Interviewer: How does a small helical binder grip a surface of strands and loops, where nonpolar side chains, charges and backbone groups each need a different partner? Our target is a DUF1573 domain-containing protein from Paenibacillaceae.

Its sequence is: MKAKRATYSTGILRKPPKTKFALVDVVNLNKGGSRTVEVQVFDWSNGSPVPLKVTPCGTRKCRVVVGPNKSVFLYADVSRVKFKYEVRITMSLDPKLIANVYGVTNAPFTPQAGDTVLQRSLVRIR

The starting minibinder is: DFDVTMEEHLEQYMYMMRQFAKFYGGRAKPILQKFLRKAERAAKKAKNMDELAVALEDLIAEFQRELQKLNQ

Predicted structure:
């Protein structure tokens, strides 16, 4: 029996100068059962949303599976985003499925304070 | 419609391995080829998505550790 899904948004994040990727870290703290998470990233610099490709899918909507008691990450290249972007995450309503968002540098993906959004700061939009 | 098939999941991990290898240049090529083969074998052995997801997540972590050795 699958839990109901929700979509969360970071809202608009102003891009710090060192941010090159928007990274989503997801952990599944359930000891049994995999969970599916979908990520979208939008460039809002021109006032309307432009979807960006998300790794590992290489597509504008990226769905991945998170194994039991495992973590995964997804990312989009935001180096060409001039001003601002948004991350949306769709996943089961499950308190043990937790997603954090980080604006990061190029590898080794160092988080930047200005565009870190922990799970509790995400806003449910659906 | 929200589900990911086991084949799609495998393809996503192989794509991610290729993207990660690019950060390390040509020195990563033998490591990349080794882990692409490991991922395909893991997919053949996995009986379901849970087994596949666990196996591939363990492989990507090992792959990242092997790549980081190239910088030491």
């Amino acid at each position: 029996m699958k839990a109901k899904r929700a979509t969360y948004s970071t809202g608009i994040l102003r891009k710090p100068p060192k941010t090159k990727f928007a990274l989503v870290d997801v952990v599944n703290l359930n000891k049994g059962g995999s969970r599916t998470v979908e990520v979208q990233v939008f460039d809002w610099s021109n006032g309307s949303p432009v979807p960006l490709k998300v790794t590992p899918c290489g597509t504008r909507k990226c769905r991945v599976v998170v194994g039991p008691n495992k973590s995964v990450f997804l990312y989009a290249d935001v180096s060409r985003v001039k001003f601002k972007y948004e991350v949306r995450i769709t996943m089961s309503l499950d308190p043990k499925l937790i997603a954090n968002v980080y604006g990061v540098t190029n590898a080794p993906f160092t988080p930047q304070a200005g565009d870190t959004v922990l799970q509790r700061s995400l806003v449910r939009i659906r | 419609d929200f589900d990911v098939t086991m084949e799609e999941h495998l393809e996503q991990y192989m794509y991610m391995m290729r993207q990660f290898a690019k950060f390390y240049g040509g020195r990563a090529k033998p490591i990349l080829q080794k882990f692409l083969r490991k991922a395909e074998r893991a997919a053949k052995k996995a009986k379901n998505m849970d087994e596949l997801a666990v196996a591939l997540e363990d492989l990507i972590a090992e792959f990242q550790r092997e790549l980081q050795k190239l910088n030491q």

Designer: Any polar group it buries needs a replacement for the water lost. All structures and outcomes here are computed, with no affinity measurements behind them.

Interviewer: The start, our first baseline, has no reliable pose to supply contacts. True or false: H9I/F20D, in helix 1, weakens predicted binding.

Designer: True, it is predicted to be weaker. The pose stays uncertain, so contacts cannot explain why.

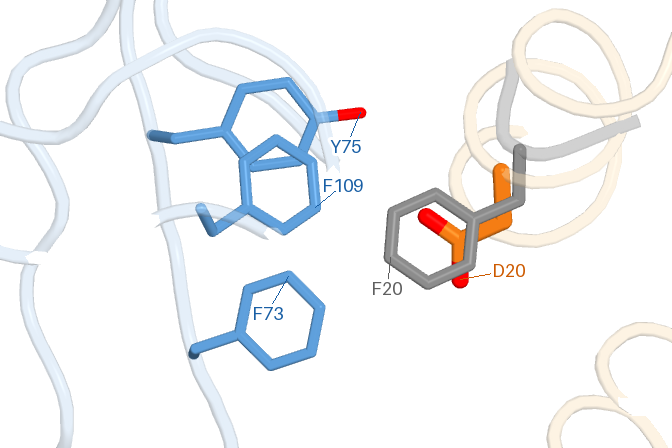
F20D near target Phe73, Tyr75 and Phe109, with the old side chain gray, the new orange and target residues blue. The close-ups each come from a single predicted structure, whose polar contacts are dashed; the text goes by what most predictions agree on, which may be fewer bonds.

Interviewer: Is the Q33E variant, altered in helix 2, a stronger binder?

Designer: No, it is expected to bind about as well. Binder Glu33 makes no lasting target contact, and the baseline stands.

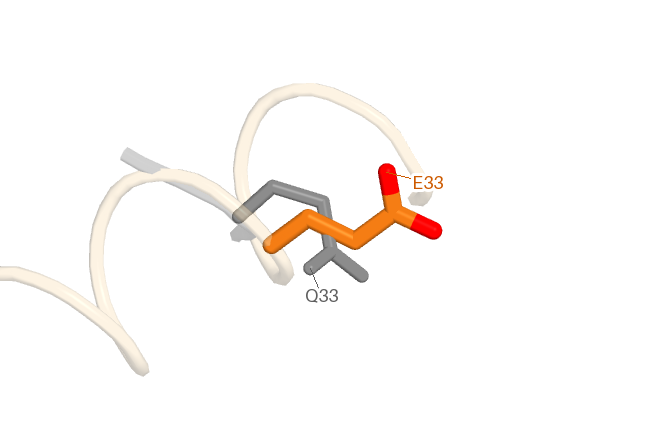
Q33E, with no target residue close enough to draw.

Interviewer: Can D50V/D58H, in helix 3, be regarded as beneficial?

Designer: No, it is modelled as detrimental. Both mutations remove negative charge, but without a dependable pose the cause is unclear.

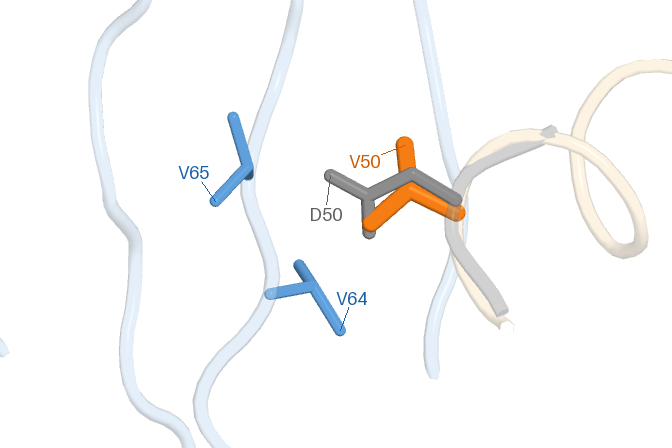
D50V near target Val64 and Val65, with the old binder laid onto the new pose.

Interviewer: True or false: H9W/F20Y, enlarging two helix 1 rings, weakens binding.

Designer: True, by prediction. Again the binder's placement is too uncertain to suggest a reason.

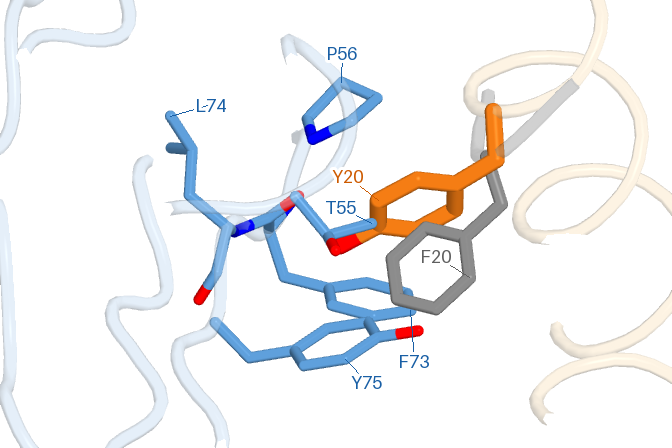
F20Y near target Pro56, Phe73 and Tyr75, with the old binder overlaid on the new pose.

Interviewer: Is H9F/Y13F, which makes helix 1 less polar, a stronger binder?

Designer: No, it is computed to be weaker, with no trustworthy contacts to interpret. The start remains the baseline.

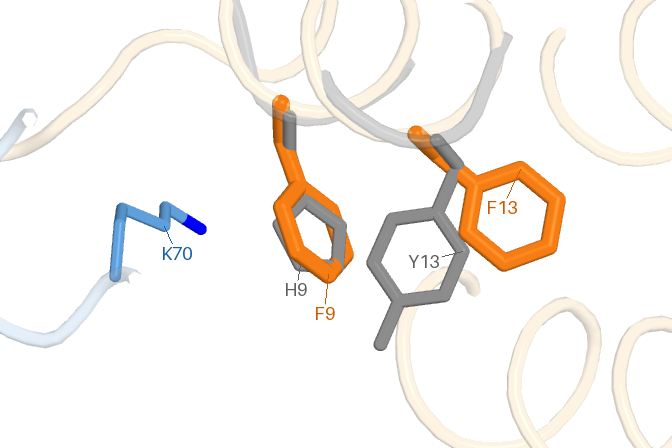
H9F/Y13F near target Lys70, with the old binder overlaid on the new pose.

Interviewer: Can F20L alone, in helix 1, be considered beneficial?

Designer: Yes, the predicted gain is large, and it becomes the baseline. A defined pose appears, with binder Leu20 against target Phe73 and Phe109. A smaller, flexible hydrocarbon probably fits beside these rings better than another ring does.

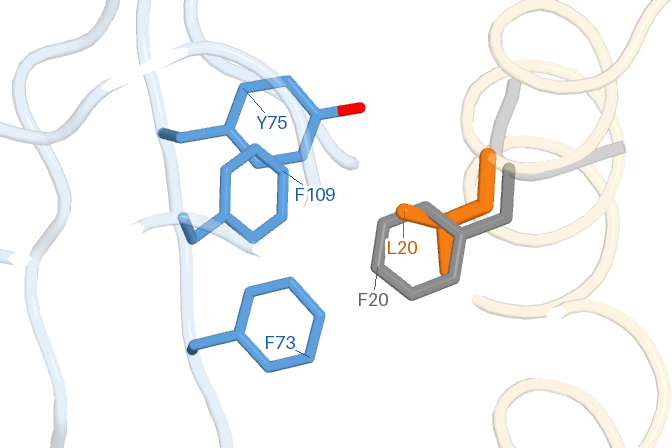
F20L near target Phe73, Tyr75 and Phe109.

Interviewer: E57Q/Q68E alters helix 3. Binder Glu57 hydrogen-bonds to the target's Gly67 backbone and touches its Lys70 and Val72, while binder Gln68 has no steady partner. Is this variant stronger?

Designer: Yes, it is predicted stronger, and both mutations carry forward. Gln57 keeps those contacts and adds a hydrogen bond to the target's Val65 backbone, plausibly because an amide can donate where a carboxylate cannot. Binder Glu68 also grazes target Pro108, and binder Tyr24 meets target Ala107, so the credit is uncertain.

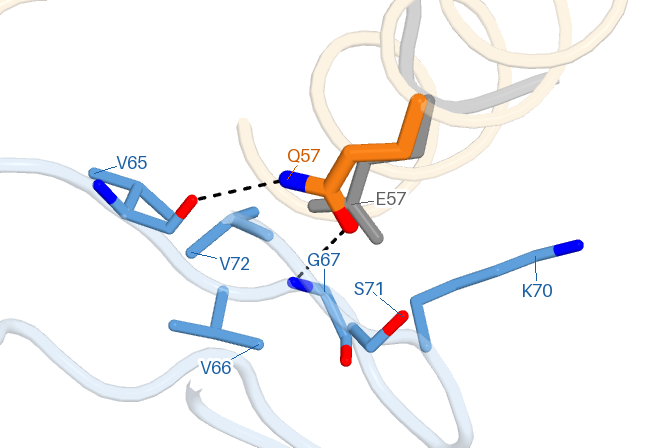
E57Q near target Val65, Gly67, Lys70 and Val72.

Interviewer: Binder Leu20 now rests against target Phe73, Tyr75 and Phe109. True or false: L20I weakens binding.

Designer: True, modelled binding weakens, so leucine stays. Ile20 reaches only Phe73, and binder Tyr24 loses target Ala107. The two are isomers, so branching nearer the backbone probably gives a poorer fit.

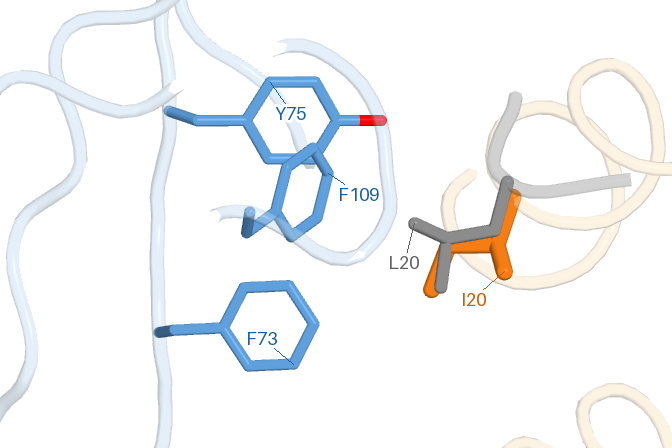
L20I near target Phe73, Tyr75 and Phe109.

Interviewer: Take Q12W/D50N. Gln12, in helix 1, touches target Pro56 and Cys57 and hydrogen-bonds to the Arg63 backbone. Asp50, in helix 3, touches target Gly33 and Pro68 and hydrogen-bonds to Ser34's backbone and side chain. Is the pair beneficial?

Designer: No, it is predicted to be highly detrimental, and the pose becomes unreliable. Tryptophan may be too bulky, or asparagine a poorer acceptor for Ser34; this trial cannot separate them.

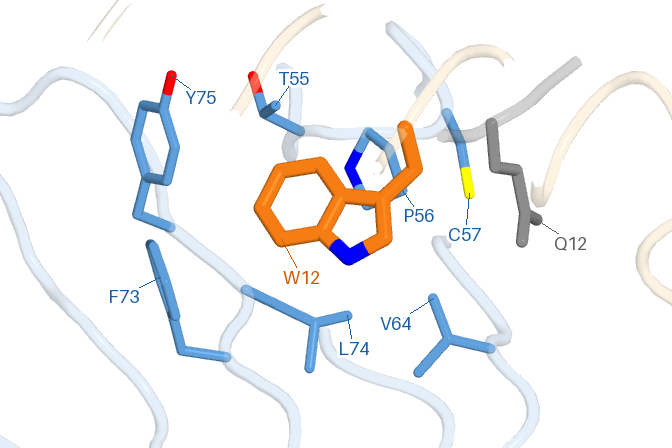
Q12W near target Thr55, Pro56, Cys57 and Phe73.

Interviewer: D1Y/Q57N replaces binder Asp1, a loop residue whose backbone hydrogen-bonds to target Arg63, and shortens Gln57, which bridges target Val65 and Gly67. True or false: binding weakens.

Designer: True, it is computed to be far weaker. Asn57 loses target Val65 and Val72, suggesting insufficient reach. However, binder Tyr1 engages target Glu38 and Arg63 while binder Phe2 loses target Arg5, Thr36 and Glu38, so either mutation could be responsible.

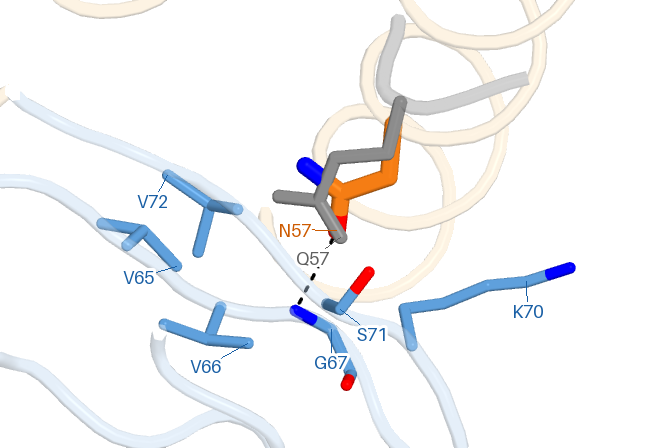
Q57N near target Val65, Gly67, Lys70 and Val72.

Interviewer: Y13Q/M16Q changes helix 1, where Tyr13 just brushes target Val72 and Met16 lies against target Thr55, Pro56 and Phe73. Is this a stronger binder?

Designer: Yes, it is expected to be stronger and becomes the baseline. Gln16 keeps Pro56 and Phe73 and hydrogen-bonds to the latter's backbone, while Gln13 has no regular partner. Binder Asp50 gains a bond to the target's Gly33 backbone, though binder Tyr24 leaves Ala107. Satisfying strand backbone may help, but neither mutation is isolated.

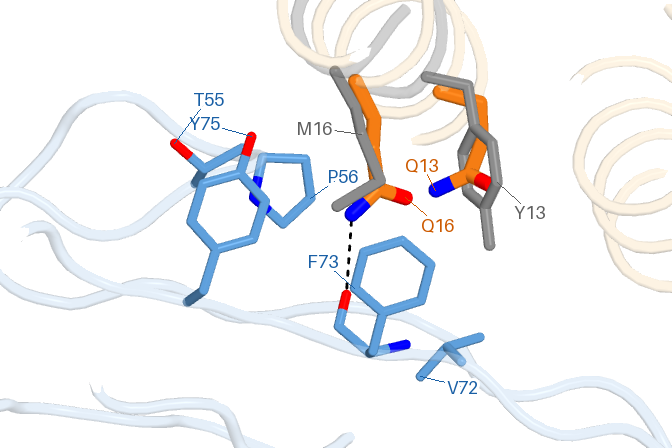
Y13Q/M16Q near target Thr55, Pro56, Val72 and Phe73.

Interviewer: Consider D1S/V54A. Binder Asp1 now pairs with target Lys2 besides bonding to Arg63, and Val54, in helix 3, touches target Pro68 and Lys70. Can this be regarded as beneficial?

Designer: No, it is predicted to be inconsequential and is not kept. Ser1 retains only Arg63, Ala54 retains only Lys70, and binder Tyr15 loses target Gly58. Binder Asp3 takes over the Lys2 salt bridge, perhaps compensating.

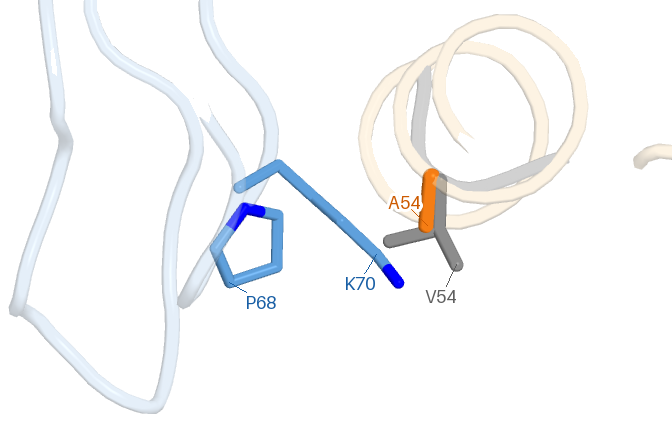
V54A near target Pro68 and Lys70.

Interviewer: V54M/D58K changes that same valine and binder Asp58, which forms a salt bridge with target Lys70. True or false: binding weakens.

Designer: True, in the model. Met54 keeps valine's partners, but Lys58 scarcely reaches Lys70, and binder Tyr15 again loses Gly58. Replacing attraction with like charges is a likely cause, though methionine may contribute.

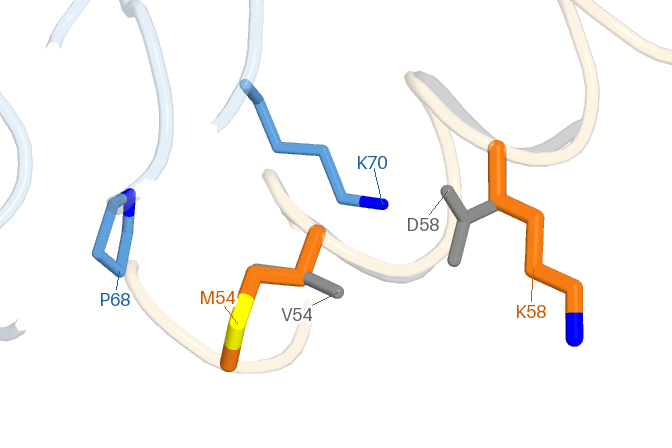
V54M/D58K near target Pro68 and Lys70.

Interviewer: In F2D/F23M, the binder's loop residue Phe2 starts against target Arg5, Thr36, Glu38, Arg63 and Thr90. Phe23, in helix 1, contacts target Phe21, Asn106, Ala107 and Phe109. Is the variant stronger?

Designer: Yes, it is modelled as stronger, and both mutations join the baseline. Met23 keeps those partners and adds target Tyr75, perhaps because a flexible chain settles better among rings. Asp2 only bonds through its backbone to Arg63, taking that role from Asp1. Binder Val4 and Tyr24 gain target Val64 and Ala107, respectively. Either mutation could drive the gain.

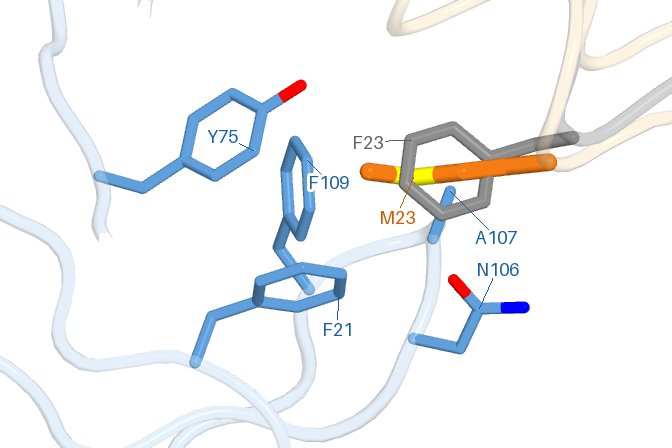
F23M near target Phe21, Tyr75, Asn106, Ala107 and Phe109.

Interviewer: Binder Asp1 now forms a salt bridge with target Arg63. Is D1S alone beneficial?

Designer: No, predicted binding barely shifts, and Asp1 stays. Ser1 has no persistent contact, suggesting that this terminal salt bridge contributes little.

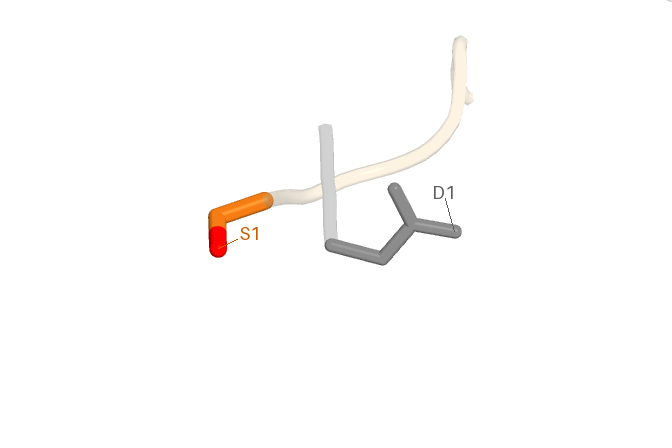
D1S, with the old binder laid onto the new pose and no target residue close enough to draw.

Interviewer: Binder Gln57 bonds to the target backbone at Val65 and Gly67 and touches Lys70 and Val72. True or false: Q57L weakens binding.

Designer: True, it is predicted to be far weaker, with no dependable pose. Leucine has similar bulk but its side chain cannot hydrogen-bond, which suggests that those bonds anchor helix 3.

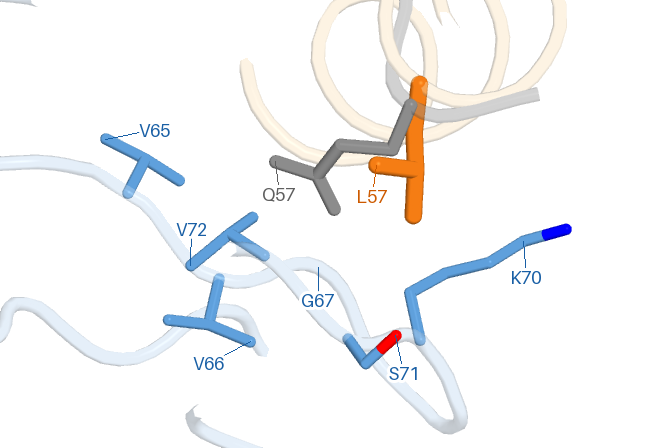
Q57L near target Val65, Gly67, Lys70 and Val72.

Interviewer: Which design ranks best overall?

Designer: The one carrying F2D/Y13Q/M16Q/F20L/F23M/E57Q/Q68E, predicted to bind far better than the start, with a confidently modelled interface.

Its sequence is: DDDVTMEEHLEQQMYQMRQLAKMYGGRAKPILQKFLRKAERAAKKAKNMDELAVALQDLIAEFQRELEKLNQ

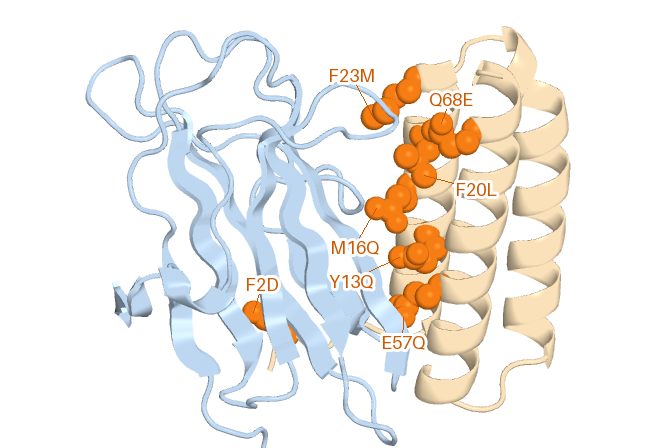
The final complex, with the target pale blue, the binder pale orange and side chains differing from the start as orange spheres.

Interviewer: What does this target want from a binder?

Designer: The predictions favor flexible nonpolar side chains against the target's aromatic patch around Phe73, Tyr75 and Phe109: leucine at binder position 20 and, less certainly, methionine at 23. They also favor polar groups that reach target backbone, most clearly binder Gln57. Paired mutations give softer support to binder Gln12, Gln16 and Asp50 in that role, and to Asp58 opposite target Lys70. Binder positions 1 and 33 tolerate the small polar swaps tried. The predictions argue against rings or isoleucine at 20 and leucine at 57, and more tentatively against a shorter amide at 57, bulk at 12 or losing the acids at 50 and 58.